The most distinctive residue of this site is a proline, which sits in a target loop just after a glycine and a glutamate and offers a small, rigid nonpolar surface among charged neighbours. The target is a DUF3237 domain-containing protein from Pseudomonadota, and the binder is a helical minibinder of 82 residues.

Target sequence: MAQDPGMRGEKIYECDLALTGVTDYGVSMDDILAGKQAVPLQGARFDLHIDGPCQGRLSGRQHGVDYLRMRADGRIDLDLHVIVDTDDGHRIALSGDGQAALRNGEPVVDIFANIRLTTASKEYAWVNQLQIWSVGAGDLATRRIRVTAYMQ

Starting binder sequence: SDEEREKALERFEEEEYTLRQAFFYAYLAARFRGRSEEEAFEFAQEAVREYAEEQGDDDAEEVLEEVEEARESGSLDELFRQ

Here is the predicted structure of the unmutated complex.
Amino acid sequence: MAQDPGMRGEKIYECDLALTGVTDYGVSMDDILAGKQAVPLQGARFDLHIDGPCQGRLSGRQHGVDYLRMRADGRIDLDLHVIVDTDDGHRIALSGDGQAALRNGEPVVDIFANIRLTTASKEYAWVNQLQIWSVGAGDLATRRIRVTAYMQ
Amino acid sequence: SDEEREKALERFEEEEYTLRQAFFYAYLAARFRGRSEEEAFEFAQEAVREYAEEQGDDDAEEVLEEVEEARESGSLDELFRQ
């Protein structure tokens, strides 16, 4: 149900994020993705630094880190900690959890995440009570992540 | 294959890739399918030429010369990250 595009709800923003840096913890993400190394039994951890604009009912810039974990069986868990700086000068904390799946024979991952927004800003107080689903793709060739977030 | 090239071209157009981005997408896709470096490079060259023709973009050979020079000098990864 949550992965069915026809049941996504009302769109609240679209993001176009650049992958600005990768910190690894003893294995190279490029080596794993190229098949030069298997994901270790304990998994592989990466900090993916991301930054880019978002537009919609929330317009501004998102920046932060995905504390991403690849499991030994190749599944990818997302752990997003992001700051939303709105165009009108407010800050919203974004946390998210989800999964990514590498497409067969393509350098693209499909992204599915639950998002929670938190702010004390009165202008954006409406975000605090939302149930948010974010879907999109990470493009390994362009190093860009494009997602669309929907509220229920 | 023709099927693989058609799929790549659909991606390029849908995502509005630059010619350089199209090259690296096609190259990586072929490598992910198990093609050798040489086979992937040739596949990407052909895909970029066709994409440029469909877009009316005259820069295909300039981009392909750039990537070939980067491969020969061992700087392909640096070019990719630009």

Nothing here is measured in a lab: the structures are predicted, and every effect is judged by computation.

The starting binder lays its second helix across that proline, the target's Pro107, and the nearby Ala141. The binder's first helix faces the target's Asp139 and Arg146, and its fifth also reaches Ala141. This design is the current lead until a candidate beats it.

The first candidate combines Gln21→Asn and Tyr25→Trp in the second helix. Gln21 rests on the target's Thr142, while Tyr25 hydrogen-bonds to Glu106 and lies against Pro107 and Ala141. Against the current lead, the variant loses heavily on predicted affinity. No reliable binding arrangement emerges. Asparagine may be too short, or tryptophan too bulky and missing a needed hydroxyl, but the pair cannot be separated.

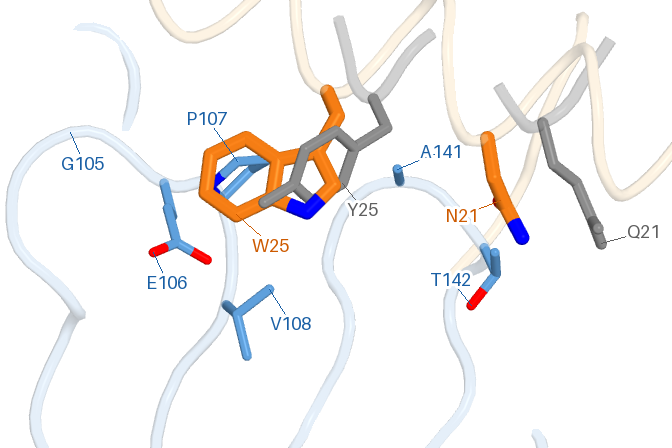
Tyr25→Trp and Gln21→Asn overlaid on the earlier pose, with old side chains gray, new ones orange, and target residues, including Glu106, Pro107 and Thr142, blue. Throughout, dashed lines are the polar contacts of just the one model drawn; the text follows the consensus of the predictions, so the two can differ.

Glu15→Met changes a first-helix residue that forms a salt bridge with the target's Arg146. When it is modeled, the complex is strongly destabilized. The binder shifts, and methionine only grazes Asp139 and Arg146. A neutral side chain cannot pair with arginine, so the salt bridge probably helps hold the binder in register.

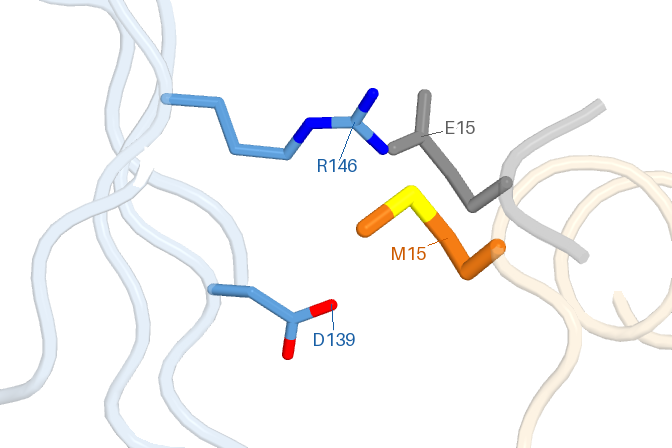
Glu15→Met beside the target's Asp139 and Arg146.

Asp77→Met alters a fifth-helix residue with no consistent target contact. Should the binder carry it, its affinity is expected to rise. Methionine packs against the target's Asp30, plausibly adding buried surface while removing a negative charge near that acid. The binder's Leu28 trades Ala141 for the target's Leu33, its Arg31 hydrogen-bonds to the Ala34 backbone, and its Phe80 reaches Leu140. This becomes the current lead.

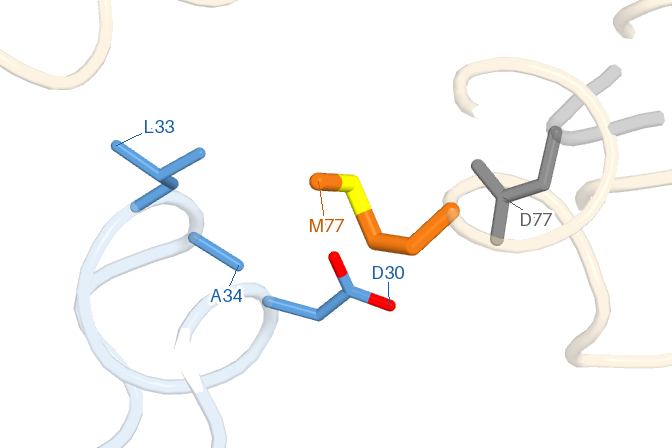
Asp77→Met with the target's Asp30, Leu33 and Ala34.

Tyr25→Lys comes with Phe32→Leu. Tyr25 spans the target's Glu106, Pro107 and Ala141, and Phe32, further along the second helix, touches the target's Leu33, Leu102, Glu106, Pro107 and Leu140. Carrying both, the binder is predicted to be far weaker than the current lead. Lysine forms a salt bridge with Asp139 in a shifted pose, and the binder's Arg11 and Tyr17 lose their bonds to that aspartate. Leucine covers only Gly105 through Pro107. The lysine may be displacing established partners, though either mutation could contribute.

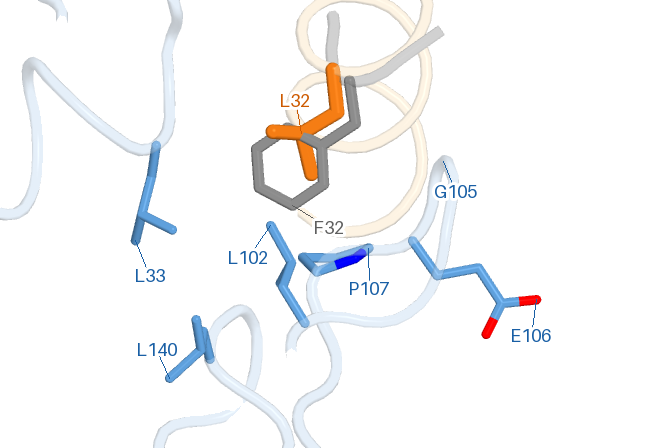
Phe32→Leu among the target's Leu33, Leu102, Pro107 and Leu140.

Next come Tyr17→Asn and Ala29→Lys. Tyr17, in the loop before the second helix, hydrogen-bonds to the target's Asp139 and leans on Thr142, while Ala29 just brushes Gly105 and Pro107. Together they sharply weaken predicted binding, and the model cannot place the binder with confidence. Asparagine may not reach Asp139, and lysine may crowd the target loop.

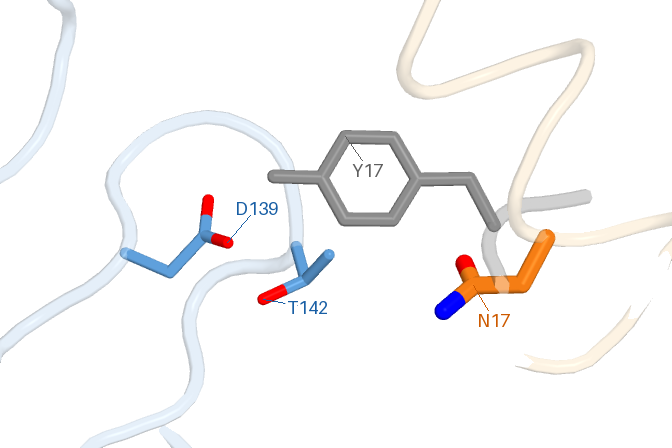
Tyr17→Asn overlaid on the earlier pose, near the target's Asp139 and Thr142.

Gln21→Phe and Arg33→Asn act at opposite ends of the second helix. Gln21 contacts the target's Thr142, and Arg33 lies against Gly105 and hydrogen-bonds to its backbone. With the current lead as the baseline, the pair greatly lowers computed affinity. The pose becomes uncertain. A large ring may fit poorly beside Thr142, or asparagine may fall short of Gly105.

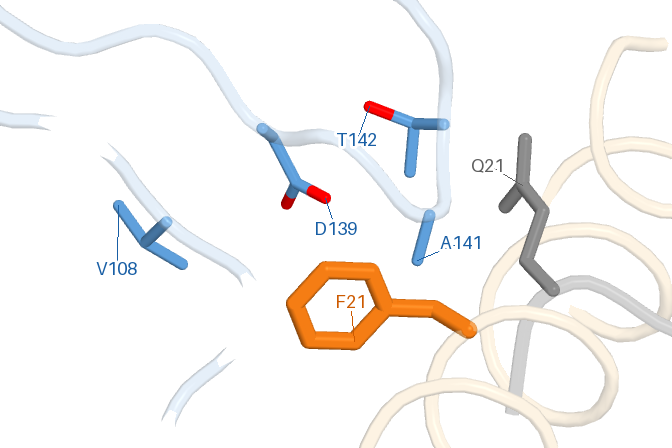
Gln21→Phe overlaid on the earlier pose, near the target's Val108, Asp139 and Thr142.

Phe32→Gly is paired with Arg81→Ala. Phe32 covers the nonpolar patch around the target's Pro107, and Arg81, in the fifth helix, forms a salt bridge with Asp30 and packs against it and Arg143. This variant loses to the current lead on predicted affinity. Glycine makes no lasting contact, and alanine hardly reaches either partner. Lost packing, glycine's poor helix propensity and the missing salt bridge are all possible causes.

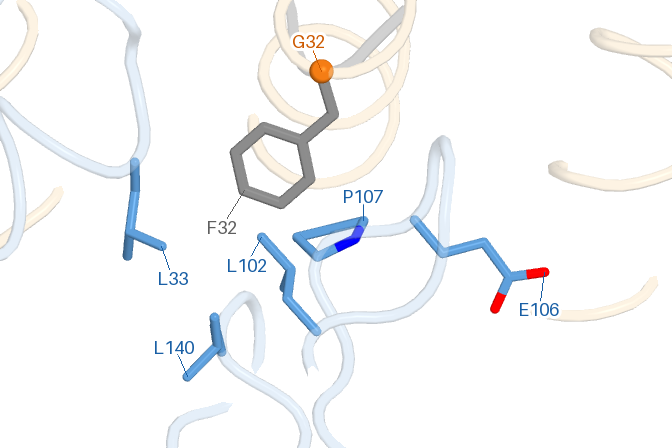
Phe32→Gly facing the target's Leu33, Leu102, Pro107 and Leu140.

Glu15→Lys and Ala29→Pro replace the salt-bridge partner of the target's Arg146 and the small residue skimming Gly105 and Pro107. When they are modeled, the complex is severely destabilized, with no dependable pose. Either could be responsible: lysine sets a positive charge opposite an arginine, and proline tends to break a helix.

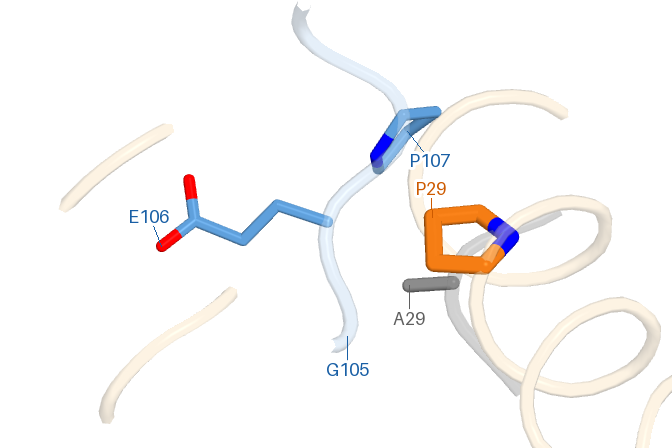
Ala29→Pro overlaid on the earlier pose, beside the target's Gly105, Glu106 and Pro107.

Another candidate joins Tyr17→Asn with Arg81→Glu. Tyr17 bonds to the target's Asp139, and Arg81 pairs with Asp30. Should the binder carry both, its affinity is expected to fall steeply. No convincing complex forms. Both candidates with Asn17 fare this way, which casts suspicion on losing the tyrosine, but a glutamate facing Asp30 could also be repelled.

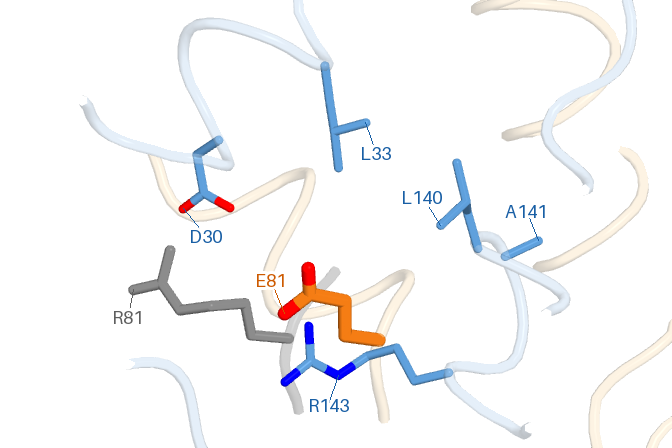
Arg81→Glu overlaid on the earlier pose, near the target's Asp30 and Arg143.

Phe24→Ser and Arg31→Lys both lie in the second helix, where Phe24 grazes the target's Ala141 and Arg31 hydrogen-bonds to the Ala34 backbone. Carrying them, the binder is predicted to bind about as well as the current lead. Serine settles against Ala141, lysine gives up the hydrogen bond, and the fifth helix gains contact with the target's Leu33 while losing it elsewhere. Neither original side chain seems essential, although opposing effects could cancel. The current lead stays.

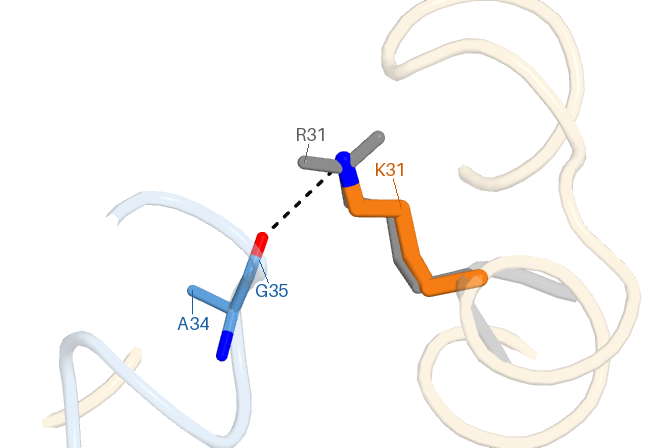
Arg31→Lys next to the target's Ala34 and Gly35.

Gln21→Glu is tested with Phe32→Leu. Gln21 sits on the target's Thr142, and Phe32 on the patch around Pro107. The pair improves predicted binding. Glutamate, nearly the same shape as glutamine, keeps the Thr142 contact, while leucine holds only Glu106 and Pro107, and the binder's Arg31 now packs against Ala34. These contacts do not explain the gain, and neither mutation can claim it alone. Leucine is evidently acceptable here, which points to Lys25 as the likelier problem in their earlier pairing. Both mutations enter the current lead.

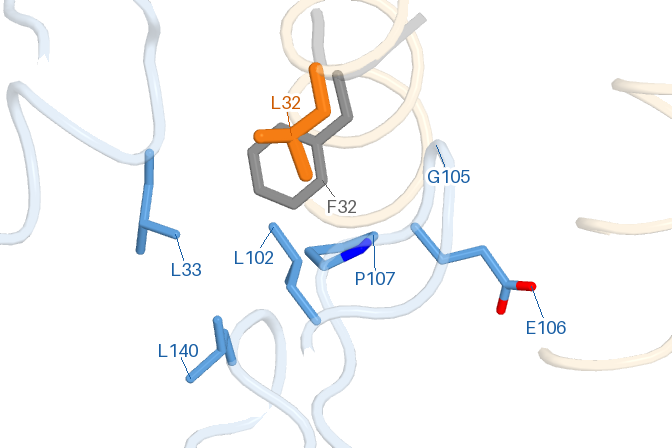
Phe32→Leu with the target's Glu106, Pro107 and surrounding leucines.

Arg11→Gly accompanies Phe80→His. Arg11, in the first helix, forms a salt bridge with the target's Asp139 despite lying near the like-charged Arg103, and Phe80 rests on Ala141. Relative to the current lead, the pair lowers computed affinity by a wide margin. The binder moves, glycine has no stable contact, and histidine hydrogen-bonds to the Leu140 backbone and meets Arg143. Those new contacts may be poor compensation for the salt bridge.

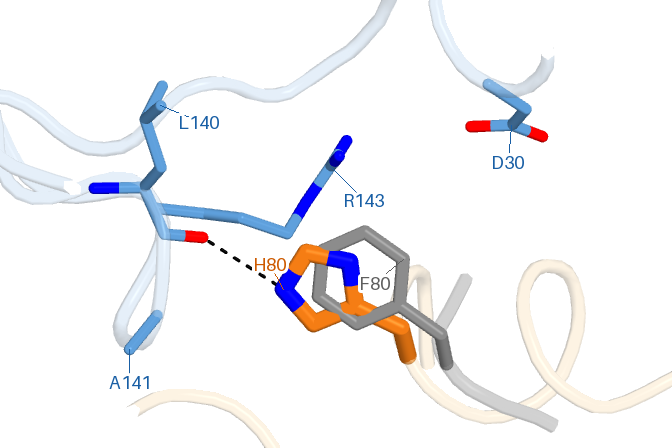
Phe80→His near the target's Leu140, Ala141 and Arg143.

Arg11→Phe and Arg31→Trp put aromatic rings in place of the arginines that bond to the target's Asp139 and to the Ala34 backbone. Against the current lead, the variant loses badly on predicted affinity, and its placement is unresolved. Loss of the Asp139 salt bridge is a plausible cause shared with the Gly11 candidate, though tryptophan may also be too large beside Ala34.

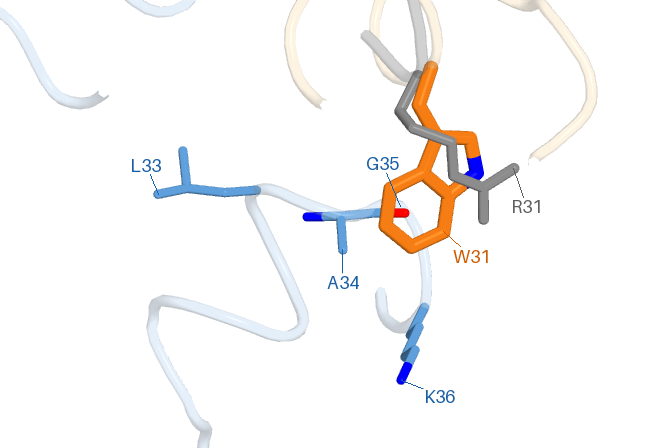
Arg31→Trp overlaid on the earlier pose, along the target's Leu33 to Lys36.

Leu32→Val changes the residue lying against the target's Glu106 and Pro107. When it is modeled, the complex is destabilized. Valine touches Gly105 and Glu106 but lets go of Pro107, which the binder's Ala29 now contacts. Valine is shorter and less suited to a helix, so this position probably needs at least the reach of leucine.

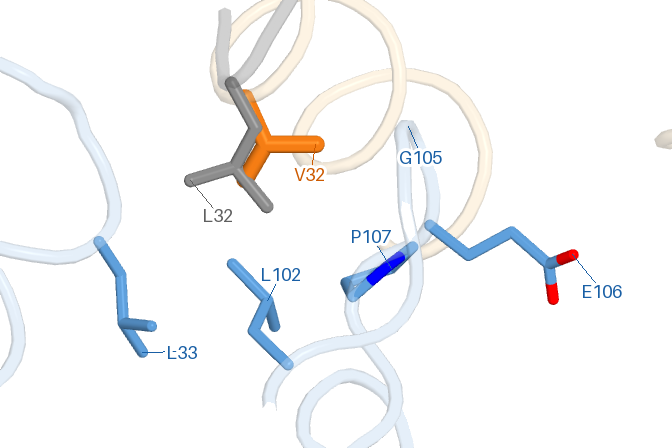
Leu32→Val beside the target's Gly105, Glu106 and Pro107.

Ala29→Ser is combined with Phe43→Ile. Ala29 skims the target's Gly105 and Pro107, and Phe43, in the third helix, has no regular target contact. Should the binder carry both, its affinity is expected to rise. Serine makes only glancing contact with the loop, isoleucine stays off the target, and the binder's Leu32 picks up Gly105. A subtle change in helix packing is possible, but the contacts leave the cause unclear. This is the new current lead.

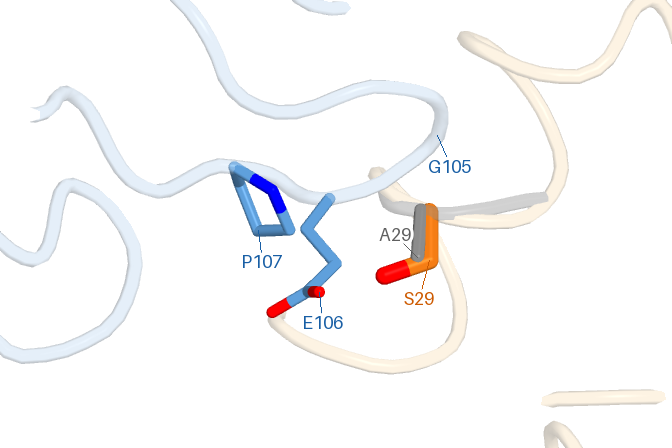
Ala29→Ser facing the target's Gly105, Glu106 and Pro107.

Arg33→Met changes the binder residue that lies on the target's Gly105 and hydrogen-bonds to its backbone. Carrying it, the binder is predicted to be much weaker than the current lead. Methionine keeps the packing but cannot donate the bond. The binder's Ser29 bonds to that backbone instead, and its Leu32 loses Gly105. Arginine's long reach and charged tip appear to supply something that neither packing nor the serine replaces.

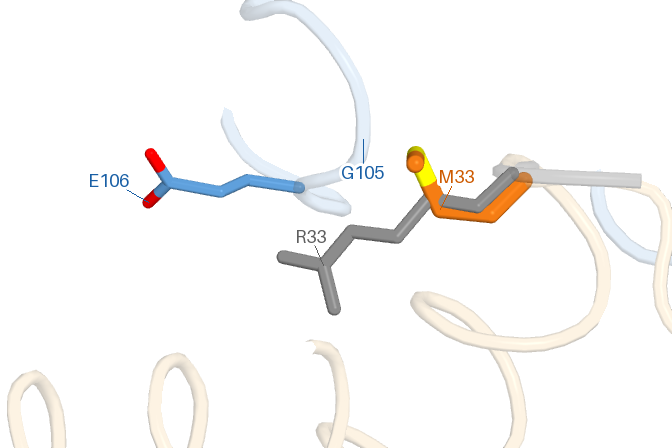
Arg33→Met beside the target's Gly105 and Glu106.

Arg81→Asn replaces the salt-bridge partner of the target's Asp30. It has essentially no effect on predicted binding. Asparagine hydrogen-bonds to both Asp30 and Arg143, suggesting that a neutral polar group serves about as well between these opposite charges. The current lead keeps its arginine.

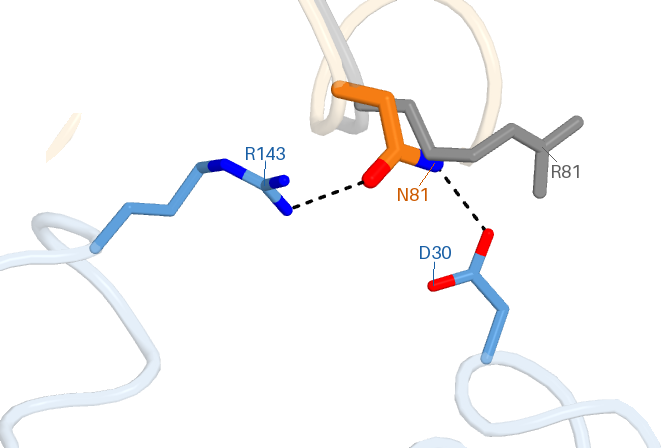
Arg81→Asn with the target's Asp30 and Arg143.

Arg35→Leu is paired with Phe80→Asn. Arg35 sits in a binder loop without steady target contact, and Phe80 packs against the target's Asp30 and Ala141. The pair keeps computed affinity near the current lead's level and is not carried forward. Leucine makes no contact either, and asparagine only brushes Leu140, Ala141 and Arg143. The ring at position 80 thus looks dispensable, adding weight to Arg11 as the costly loss in the Gly11 and His80 candidate.

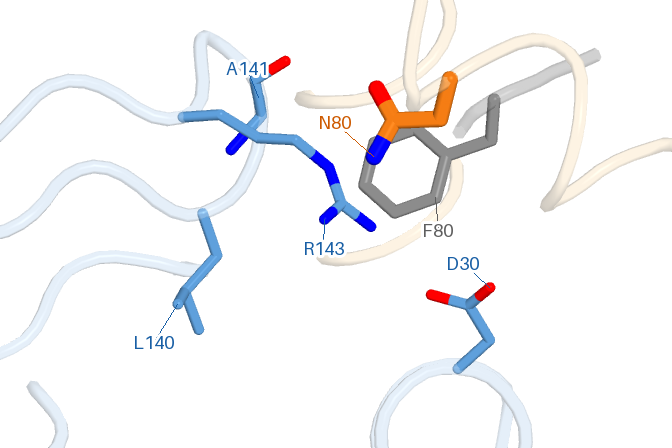
Phe80→Asn near the target's Asp30, Leu140, Ala141 and Arg143.

The best design overall carries Gln21→Glu, Ala29→Ser, Phe32→Leu, Phe43→Ile and Asp77→Met. Its interface is modeled with confidence, and it is predicted to bind far better than the starting design.

Final binder sequence: SDEEREKALERFEEEEYTLREAFFYAYLSARLRGRSEEEAFEIAQEAVREYAEEQGDDDAEEVLEEVEEARESGSLMELFRQ

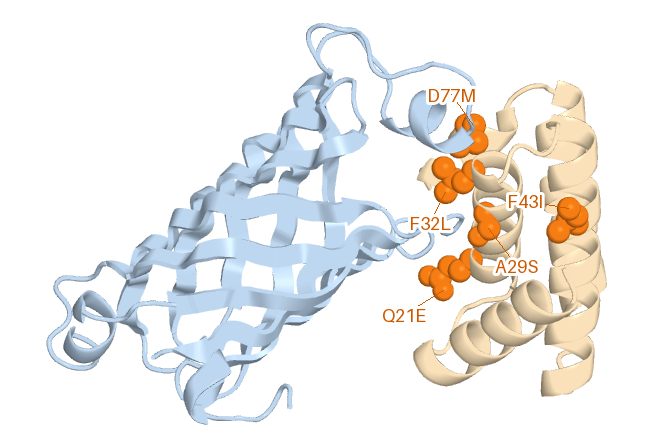
The whole final complex, with the target pale blue, the binder pale orange, and side chains that differ from the start as orange spheres.

The predictions favor a binder with polar anchors on either side of a modest nonpolar centre. The clearest anchors, each tested alone, are the binder's Glu15, opposite the target's Arg146, and its Arg33, bonded to the Gly105 backbone. Paired mutations also argue for keeping the binder's Arg11 and Tyr17 on the target's Asp139, and its Tyr25 across Glu106, Pro107 and Ala141.

At the centre, the models prefer leucine to valine at binder position 32 and accept phenylalanine. The best design has a small residue at 29 and glutamate at 21, each introduced with another mutation. Methionine at 77, against the target's Asp30 and Ala34, is the only predicted gain traced to a single mutation. Binder positions 24, 31, 35, 80 and 81 tolerate the particular substitutions in the tied candidates. The predictions discourage nonpolar replacements for the anchors and, less certainly, lysine or tryptophan at 25, lysine or proline at 29, and large rings at 21 or 31.